The target is an OmpR/PhoB-type domain-containing protein from Actinomycetota.

Target sequence: MPERAVRLAGTRYRMEVRGQAVVLNDELIPVPPGPIAVLRVLARNPGRVLSCAEIRRAAPNWSAVDDHAIEMAVSRLRRTLQDGNLVQTVMRRGYRLAA

Starting binder: SELEKLKKKTVEELRKDKKKAEKLFKENGLNTSNFDKAFEAVKKGDLEALNKALDALNIDGEKAYAKGLDEANDAHRKFYFKAMAFYVKYKKLQ

In silico complex, binder last:
Amino acid sequence: MPERAVRLAGTRYRMEVRGQAVVLNDELIPVPPGPIAVLRVLARNPGRVLSCAEIRRAAPNWSAVDDHAIEMAVSRLRRTLQDGNLVQTVMRRGYRLAA
Amino acid sequence: SELEKLKKKTVEELRKDKKKAEKLFKENGLNTSNFDKAFEAVKKGDLEALNKALDALNIDGEKAYAKGLDEANDAHRKFYFKAMAFYVKYKKLQ
């Protein structure tokens, strides 16, 4: 399936997730391929908690990626987006993109 | 006009990155056609064509990333980001 931009508008933000960039509230932000793949998966399911296993399955080139690498990608996303409330950790369950 | 200045500036900025990315992708057996499609869309100010080319470039870039082709990945990222910057700015000026 072709990878298309994921566009969403939450209560307090608008986001367009592209291949190696995000437009967040009209600001273009470069995001590396690893972290962007995680963000794309979460953005397709806004508000839904996804486990590391679910994230790994949704990103086909990630079958060998361990949970630590996903944790690192989430950490990078938080720093890159400069908003700790967009990508949320749900303890013992996984991660979600705030809706 | 501001739109024509943006096109001309972006075309100049993209030209070198396009050549480098195409060379590296070709050397590694990867598709190169979407760099040209994006470049031509920028020249024409065709946002629909550019949007489609950017999505196709993302797919091409994921293949290079999966193969760990660091130099090709860097060239792709530079081209992609500049083309995205044009897309965002041109869309706002419309």
């Amino acid at each position: 399936m072709p990878e298309r931009a994921v566009r969403l508008a939450g209560t307090r933000y608008r986001m367009e997730v592209r291949g190696q960039a995000v437009v967040l509230n009209d600001e273009l932000i470069p995001v590396p391929p690893g972290p962007i793949a995680v963000l794309r998966v979460l953005a397709r399911n806004p508000g839904r908690v996804l486990s590391c296993a679910e994230i790994r399955r949704a990103a086909p080139n990630w079958s060998a990626v361990d949970d630590h690498a996903i944790e690192m990608a989430v950490s990078r996303l938080r720093r890159t987006l400069q908003d700790g409330n967009l990508v949320q950790t749900v303890m013992r369950r996984g991660y979600r993109l705030a809706a | 006009s501001e739109l024509e200045k943006l096109k001309k500036k972006t075309v100049e900025e993209l030209r070198k990155d396009k050549k480098k990315a195409e060379k590296l992708f070709k050397e590694n057996g990867l598709n190169t056609s979407n760099f040209d499609k994006a470049f031509e869309a920028v020249k024409k100010g065709d946002l629909e064509a550019l949007n489609k080319a950017l999505d196709a470039l993302n797919i091409d870039g994921e293949k290079a990333y999966a193969k760990g082709l660091d130099e090709a990945n860097d060239a792709h990222r530079k081209f992609y980001f500049k083309a995205m910057a044009f897309y965002v700015k041109y869309k706002k000026l419309q």

All structures and outcomes here come from computation, not experiment.

Binder Ala66, in helix 3, grazes target Asn61. What does the swap A66N do?

Prediction: The variant ranks about the same, so the starting design remains the running best. Asn66 finds no steady partner. Elsewhere, binder His76 and Tyr80 lose contacts with target Gly19 and Gln20, at no evident cost.

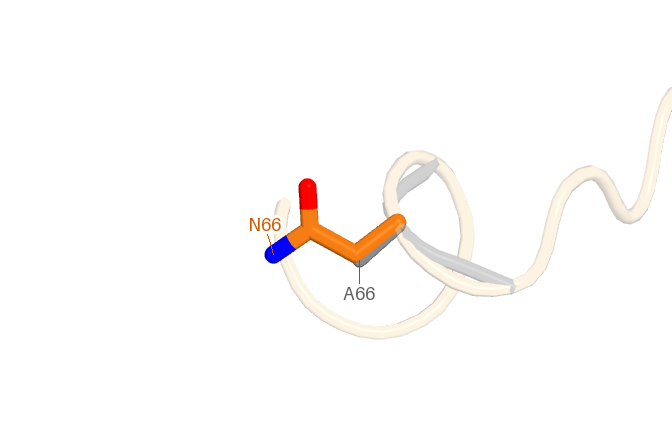
A66N, with the old binder laid onto the new pose: old side chain gray, new one orange, and no target residue (otherwise blue) near enough to draw. Dashes in these pictures mark polar contacts in a single prediction; some don't hold up in repeat predictions, and the text doesn't count them.

In binder helix 3, Asn51 hydrogen-bonds to target Arg18 and Asn58 rests against target Gly19. How does N51Q/N58L fare?

Prediction: It ranks worse, with no reliable bound pose. A longer amide may misplace the hydrogen bond, or leucine may suit the target backbone poorly.

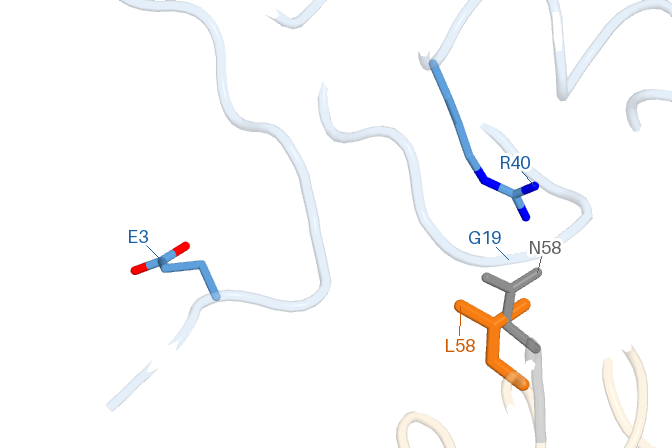
N58L with target Glu3, Gly19 and Arg40.

Binder Asp55 and Glu62, in helix 3, form salt bridges with target Arg18 and Arg40, respectively. What follows from D55I/E62L?

Prediction: The pair ranks worse, and its placement is uncertain. Trading both acids for hydrophobic groups probably leaves the arginines poorly matched, though neither swap can be blamed alone.

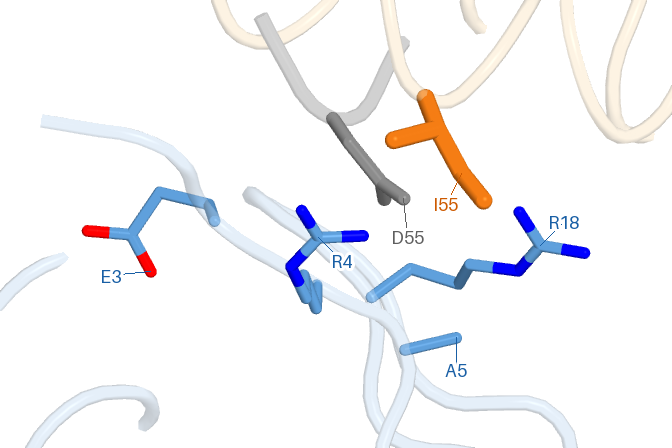
D55I with target Glu3, Arg4, Ala5 and Arg18.

Binder Asp55 pairs with target Arg18, while Tyr80, in binder helix 4, hydrogen-bonds to the target's Gly19 backbone and lies against its Gln20. What about D55Y/Y80S?

Prediction: This variant ranks worse and cannot be placed confidently. Crowding at position 55 or the loss of tyrosine's reach at 80 could be responsible.

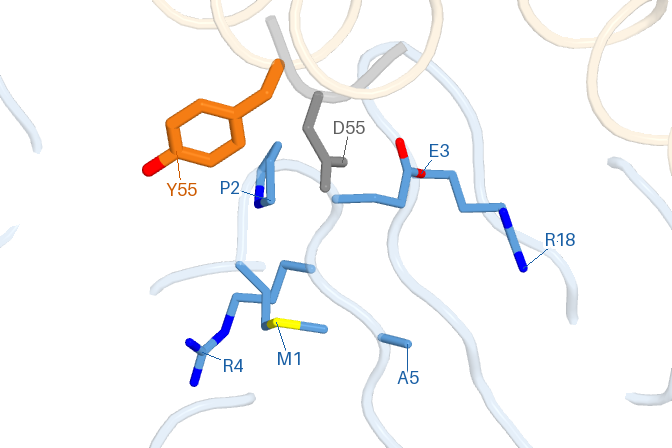
D55Y with target Glu3, Arg4, Ala5 and Arg18 among its neighbours.

Binder Leu54, in helix 3, only brushes target Arg18. Does L54M change the ranking?

Prediction: The design ranks worse, and no dependable pose emerges. Flexible methionine may fit less well than branched leucine, but so slight a contact does not explain the result.

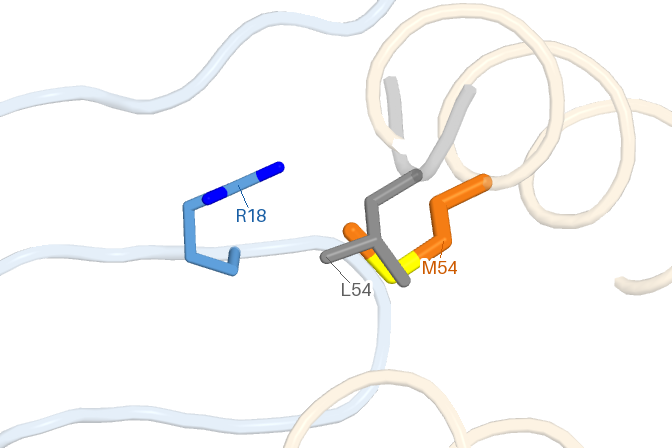
L54M beside target Arg18.

Binder Ala66 lies just within reach of target Asn61. How does A66S compare with the running best?

Prediction: The two rank about level, and alanine stays. Like asparagine, serine makes no lasting target contact, suggesting that this position contributes little.

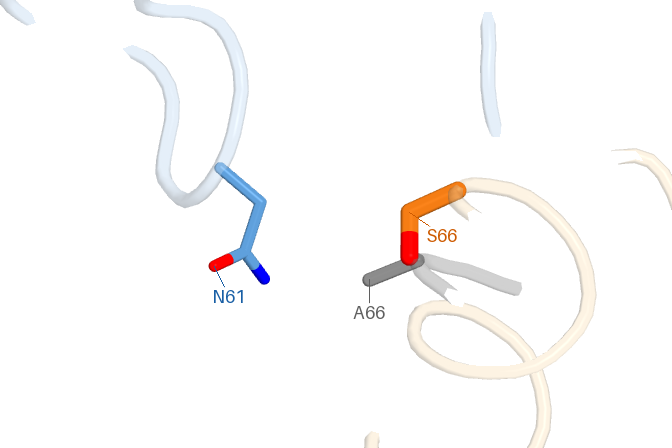
A66S beside target Asn61.

Binder Asn51 hydrogen-bonds to target Arg18. Lys92, in binder helix 4, leans on target Asp26 and hydrogen-bonds to its backbone. What happens with N51P/K92P?

Prediction: It ranks worse, without a trustworthy pose. Proline cannot donate hydrogen bonds and tends to disrupt helices, so either swap could harm both contacts and fold.

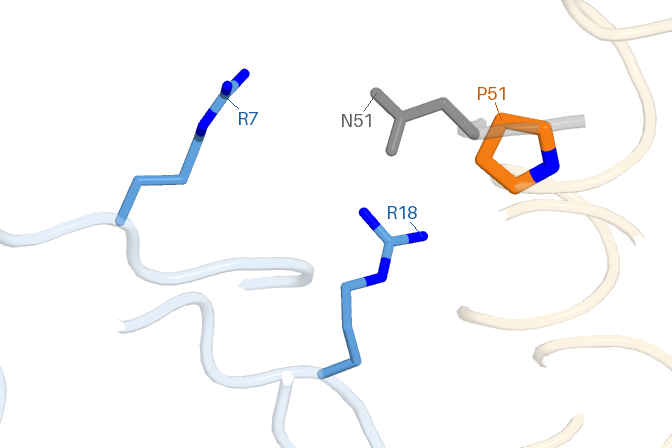
N51P with target Arg7 and Arg18.

In binder helix 3, Leu54 skims target Arg18 and Tyr65 sits against target Pro33. Where does L54R/Y65E rank?

Prediction: Worse than the running best, with its binding geometry unresolved. An arginine at 54 may repel target Arg18, though its effect cannot be separated from that of replacing the tyrosine.

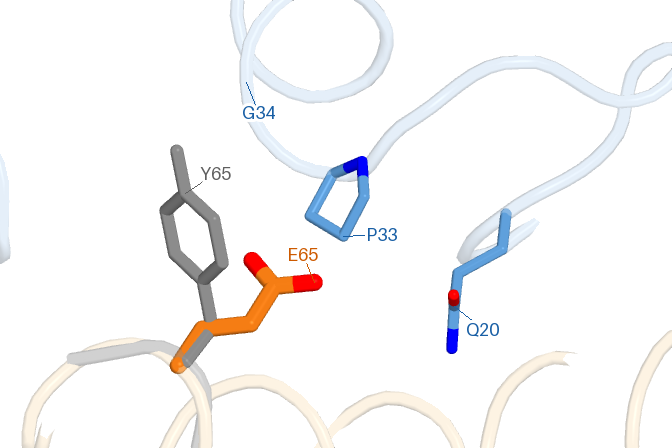
Y65E, with the variant laid onto the earlier design's pose, near target Gln20, Pro33 and Gly34.

Binder Phe81, in helix 4, packs against target Leu28 and Pro30. What does F81I do?

Prediction: The variant ranks far better and becomes the running best. Ile81 contacts target Gln20 and Pro30, while binder Arg77 gains hydrogen bonds to the target backbone at Gln20 and Val31. A smaller hydrophobic side chain plausibly lets the helix settle where that arginine can reach them.

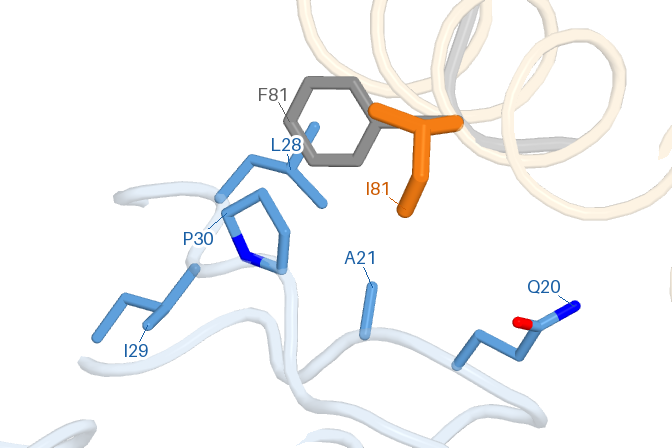
F81I with target Gln20, Ala21, Leu28, Ile29 and Pro30.

With Ile81 in place, binder Asp55 still forms a salt bridge to target Arg18. How does D55S fare?

Prediction: The ranking hardly moves, and aspartate is retained. Ser55 only grazes target Arg18, so the bridge appears dispensable in this design. The earlier setbacks involving position 55 may therefore reflect bulkier replacements or the accompanying swaps.

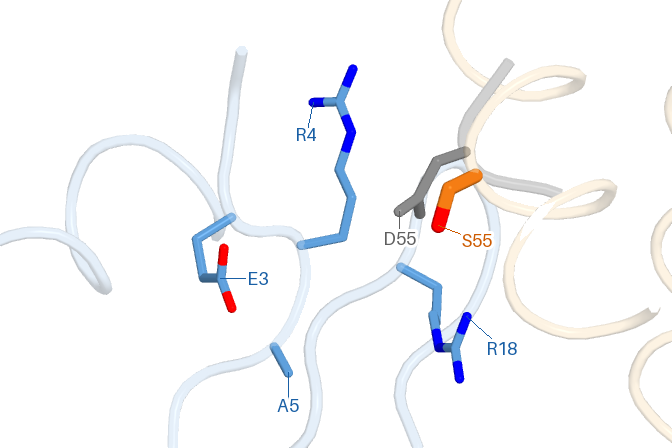
D55S with target Glu3, Arg4, Ala5 and Arg18.

In binder helix 4, Asp70 has no steady target contact and Ile81 touches target Gln20 and Pro30. What comes of D70T/I81L?

Prediction: It ranks better, and both swaps join the running best. Leu81 rests on target Pro30, while Thr70 has no regular target partner. Leucine's shape or greater helix preference may help, but the contacts do not show which swap matters.

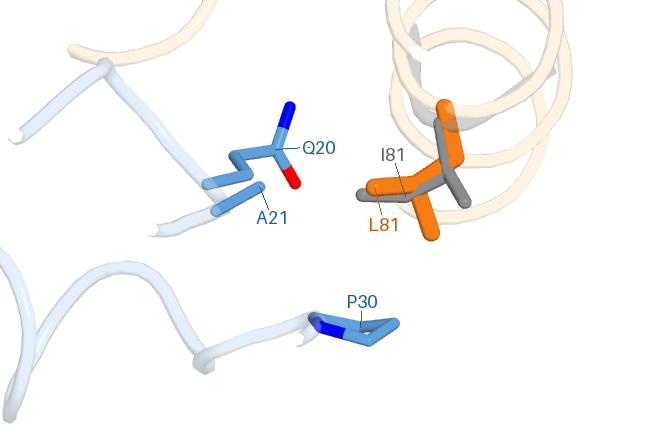
I81L with target Gln20, Ala21 and Pro30.

Binder Arg77, in helix 4, lies along target Gln20, hydrogen-bonding to it and to the target's Val31 backbone. What is the effect of R77Y?

Prediction: The design ranks far worse and lacks a convincing pose. A rigid tyrosine ring probably cannot reproduce the hydrogen bonds donated by the tip of a long, flexible arginine.

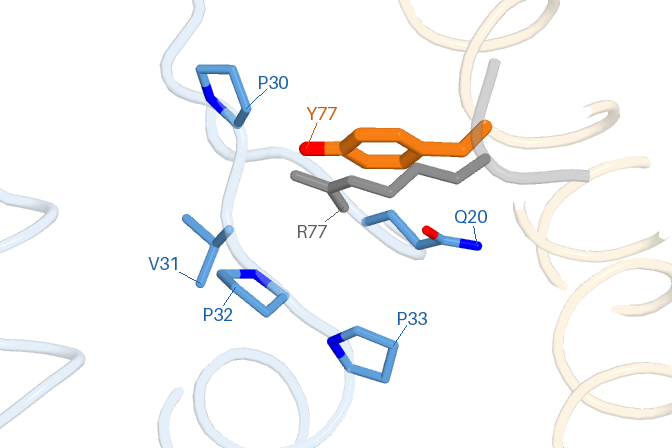
R77Y with target Gln20, Pro30, Val31, Pro32 and Pro33.

Binder Tyr87, in helix 4, lightly touches target Arg7, Glu16 and Arg18. Where does Y87F land?

Prediction: About even with the running best, so the swap is not kept. Phe87 still brushes target Glu16 and Arg18, and the missing hydroxyl seems to matter little.

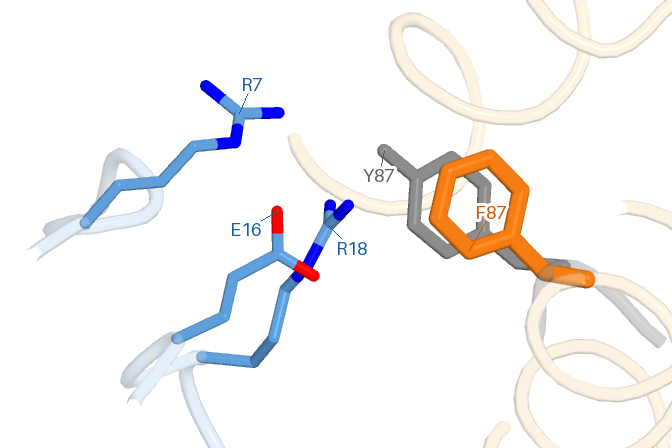
Y87F with target Arg7, Glu16 and Arg18.

Binder Ile59, in helix 3, currently has no stable target contact, whereas binder Arg77 engages target Gln20 and Val31. How does I59N/R77N compare?

Prediction: It ranks far worse, and its pose is uncertain. Asparagine is probably too short to replace arginine, consistent with R77Y, although I59N may contribute.

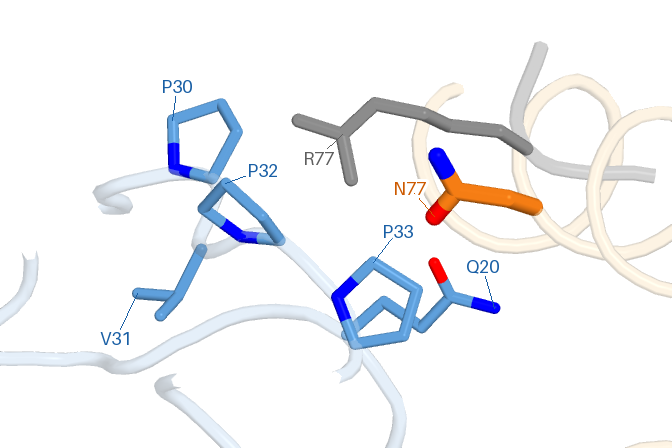
R77N with target Gln20, Pro30, Val31, Pro32 and Pro33.

Binder Asn58, in helix 3, rests against target Gly19. What happens with N58D?

Prediction: This variant ranks far better and takes over as the running best. Asp58 keeps the packing and adds a hydrogen bond to the target's Gly19 backbone. Binder Asn51 gains a hydrogen bond to target Glu3, as does binder Asp55 to the target's Arg4 backbone. Aspartate adds negative charge at nearly the same size, which likely suits this arginine-rich patch.

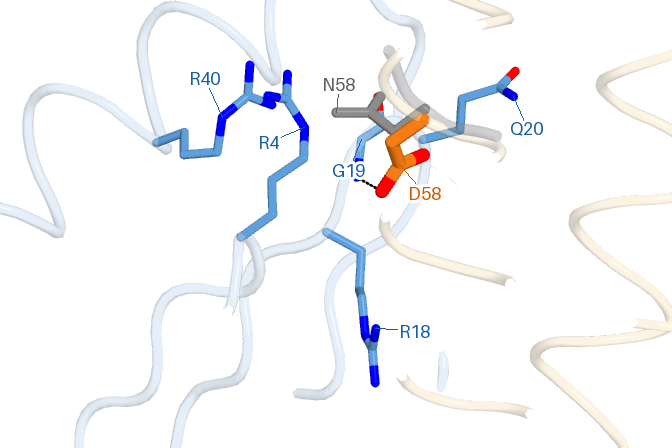
N58D with target Arg4, Arg18, Gly19, Gln20 and Arg40.

Binder Tyr65 lies against target Pro33, and binder Tyr87 skims target Arg7, Glu16 and Arg18. What does Y65D/Y87L do?

Prediction: The rank is essentially unchanged, and neither swap is kept. Asp65 hydrogen-bonds to target Asn61, and Leu87 grazes target Arg18. Binder Asn51 loses its hydrogen bonds to target Glu3 and Arg7, and binder Asp58 its packing against target Gly19. Gains and losses may cancel.

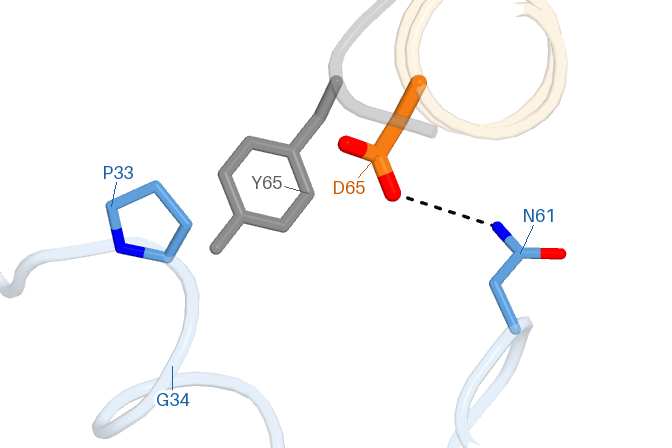
Y65D with target Pro33, Gly34 and Asn61.

The best design overall carries N58D/D70T/F81L. It ranks far better than the start, and its interface is predicted with confidence.

Final binder: SELEKLKKKTVEELRKDKKKAEKLFKENGLNTSNFDKAFEAVKKGDLEALNKALDALDIDGEKAYAKGLTEANDAHRKFYLKAMAFYVKYKKLQ

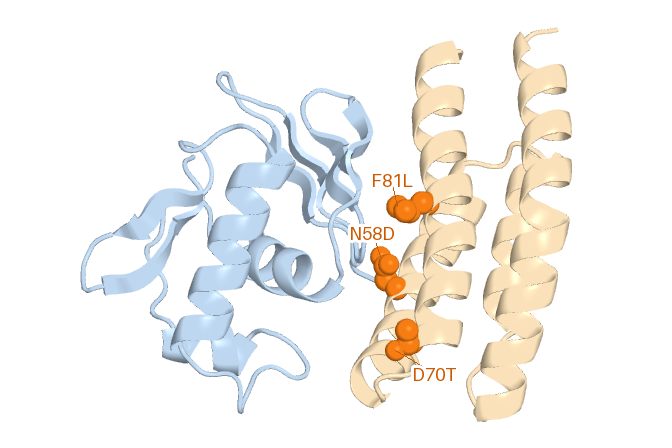
The final complex, with the target pale blue, the binder pale orange and side chains that differ from the start as orange spheres.

For this target, the predictions favor a binder that hydrogen-bonds to loop backbone and packs closely beside it. The clearest preferences are arginine at binder position 77, reaching target Gln20 and Val31; leucine or isoleucine rather than phenylalanine at 81, against target Pro30; and aspartate at 58, against target Gly19.

Around these, binder helix 3 presents Asn51, Leu54, Asp55 and Glu62 to the target's arginines, though serine is tolerated at 55. In helix 4, His76 and Tyr80 meet target Gln20, hydrophobic Met84 and Val88 cover target Leu28, and Lys92 reaches target Asp26. Most of these supporting roles rest on modelled contacts rather than isolated swaps. Binder positions 65, 66 and 87 accept some change.

The predictions argue against replacing binder Arg77 or putting methionine at 54. Less certainly, since the swaps come in pairs, they also disfavor prolines in the contacting helices, hydrophobic replacements for the polar residues of helix 3, and added positive charge beside target Arg18.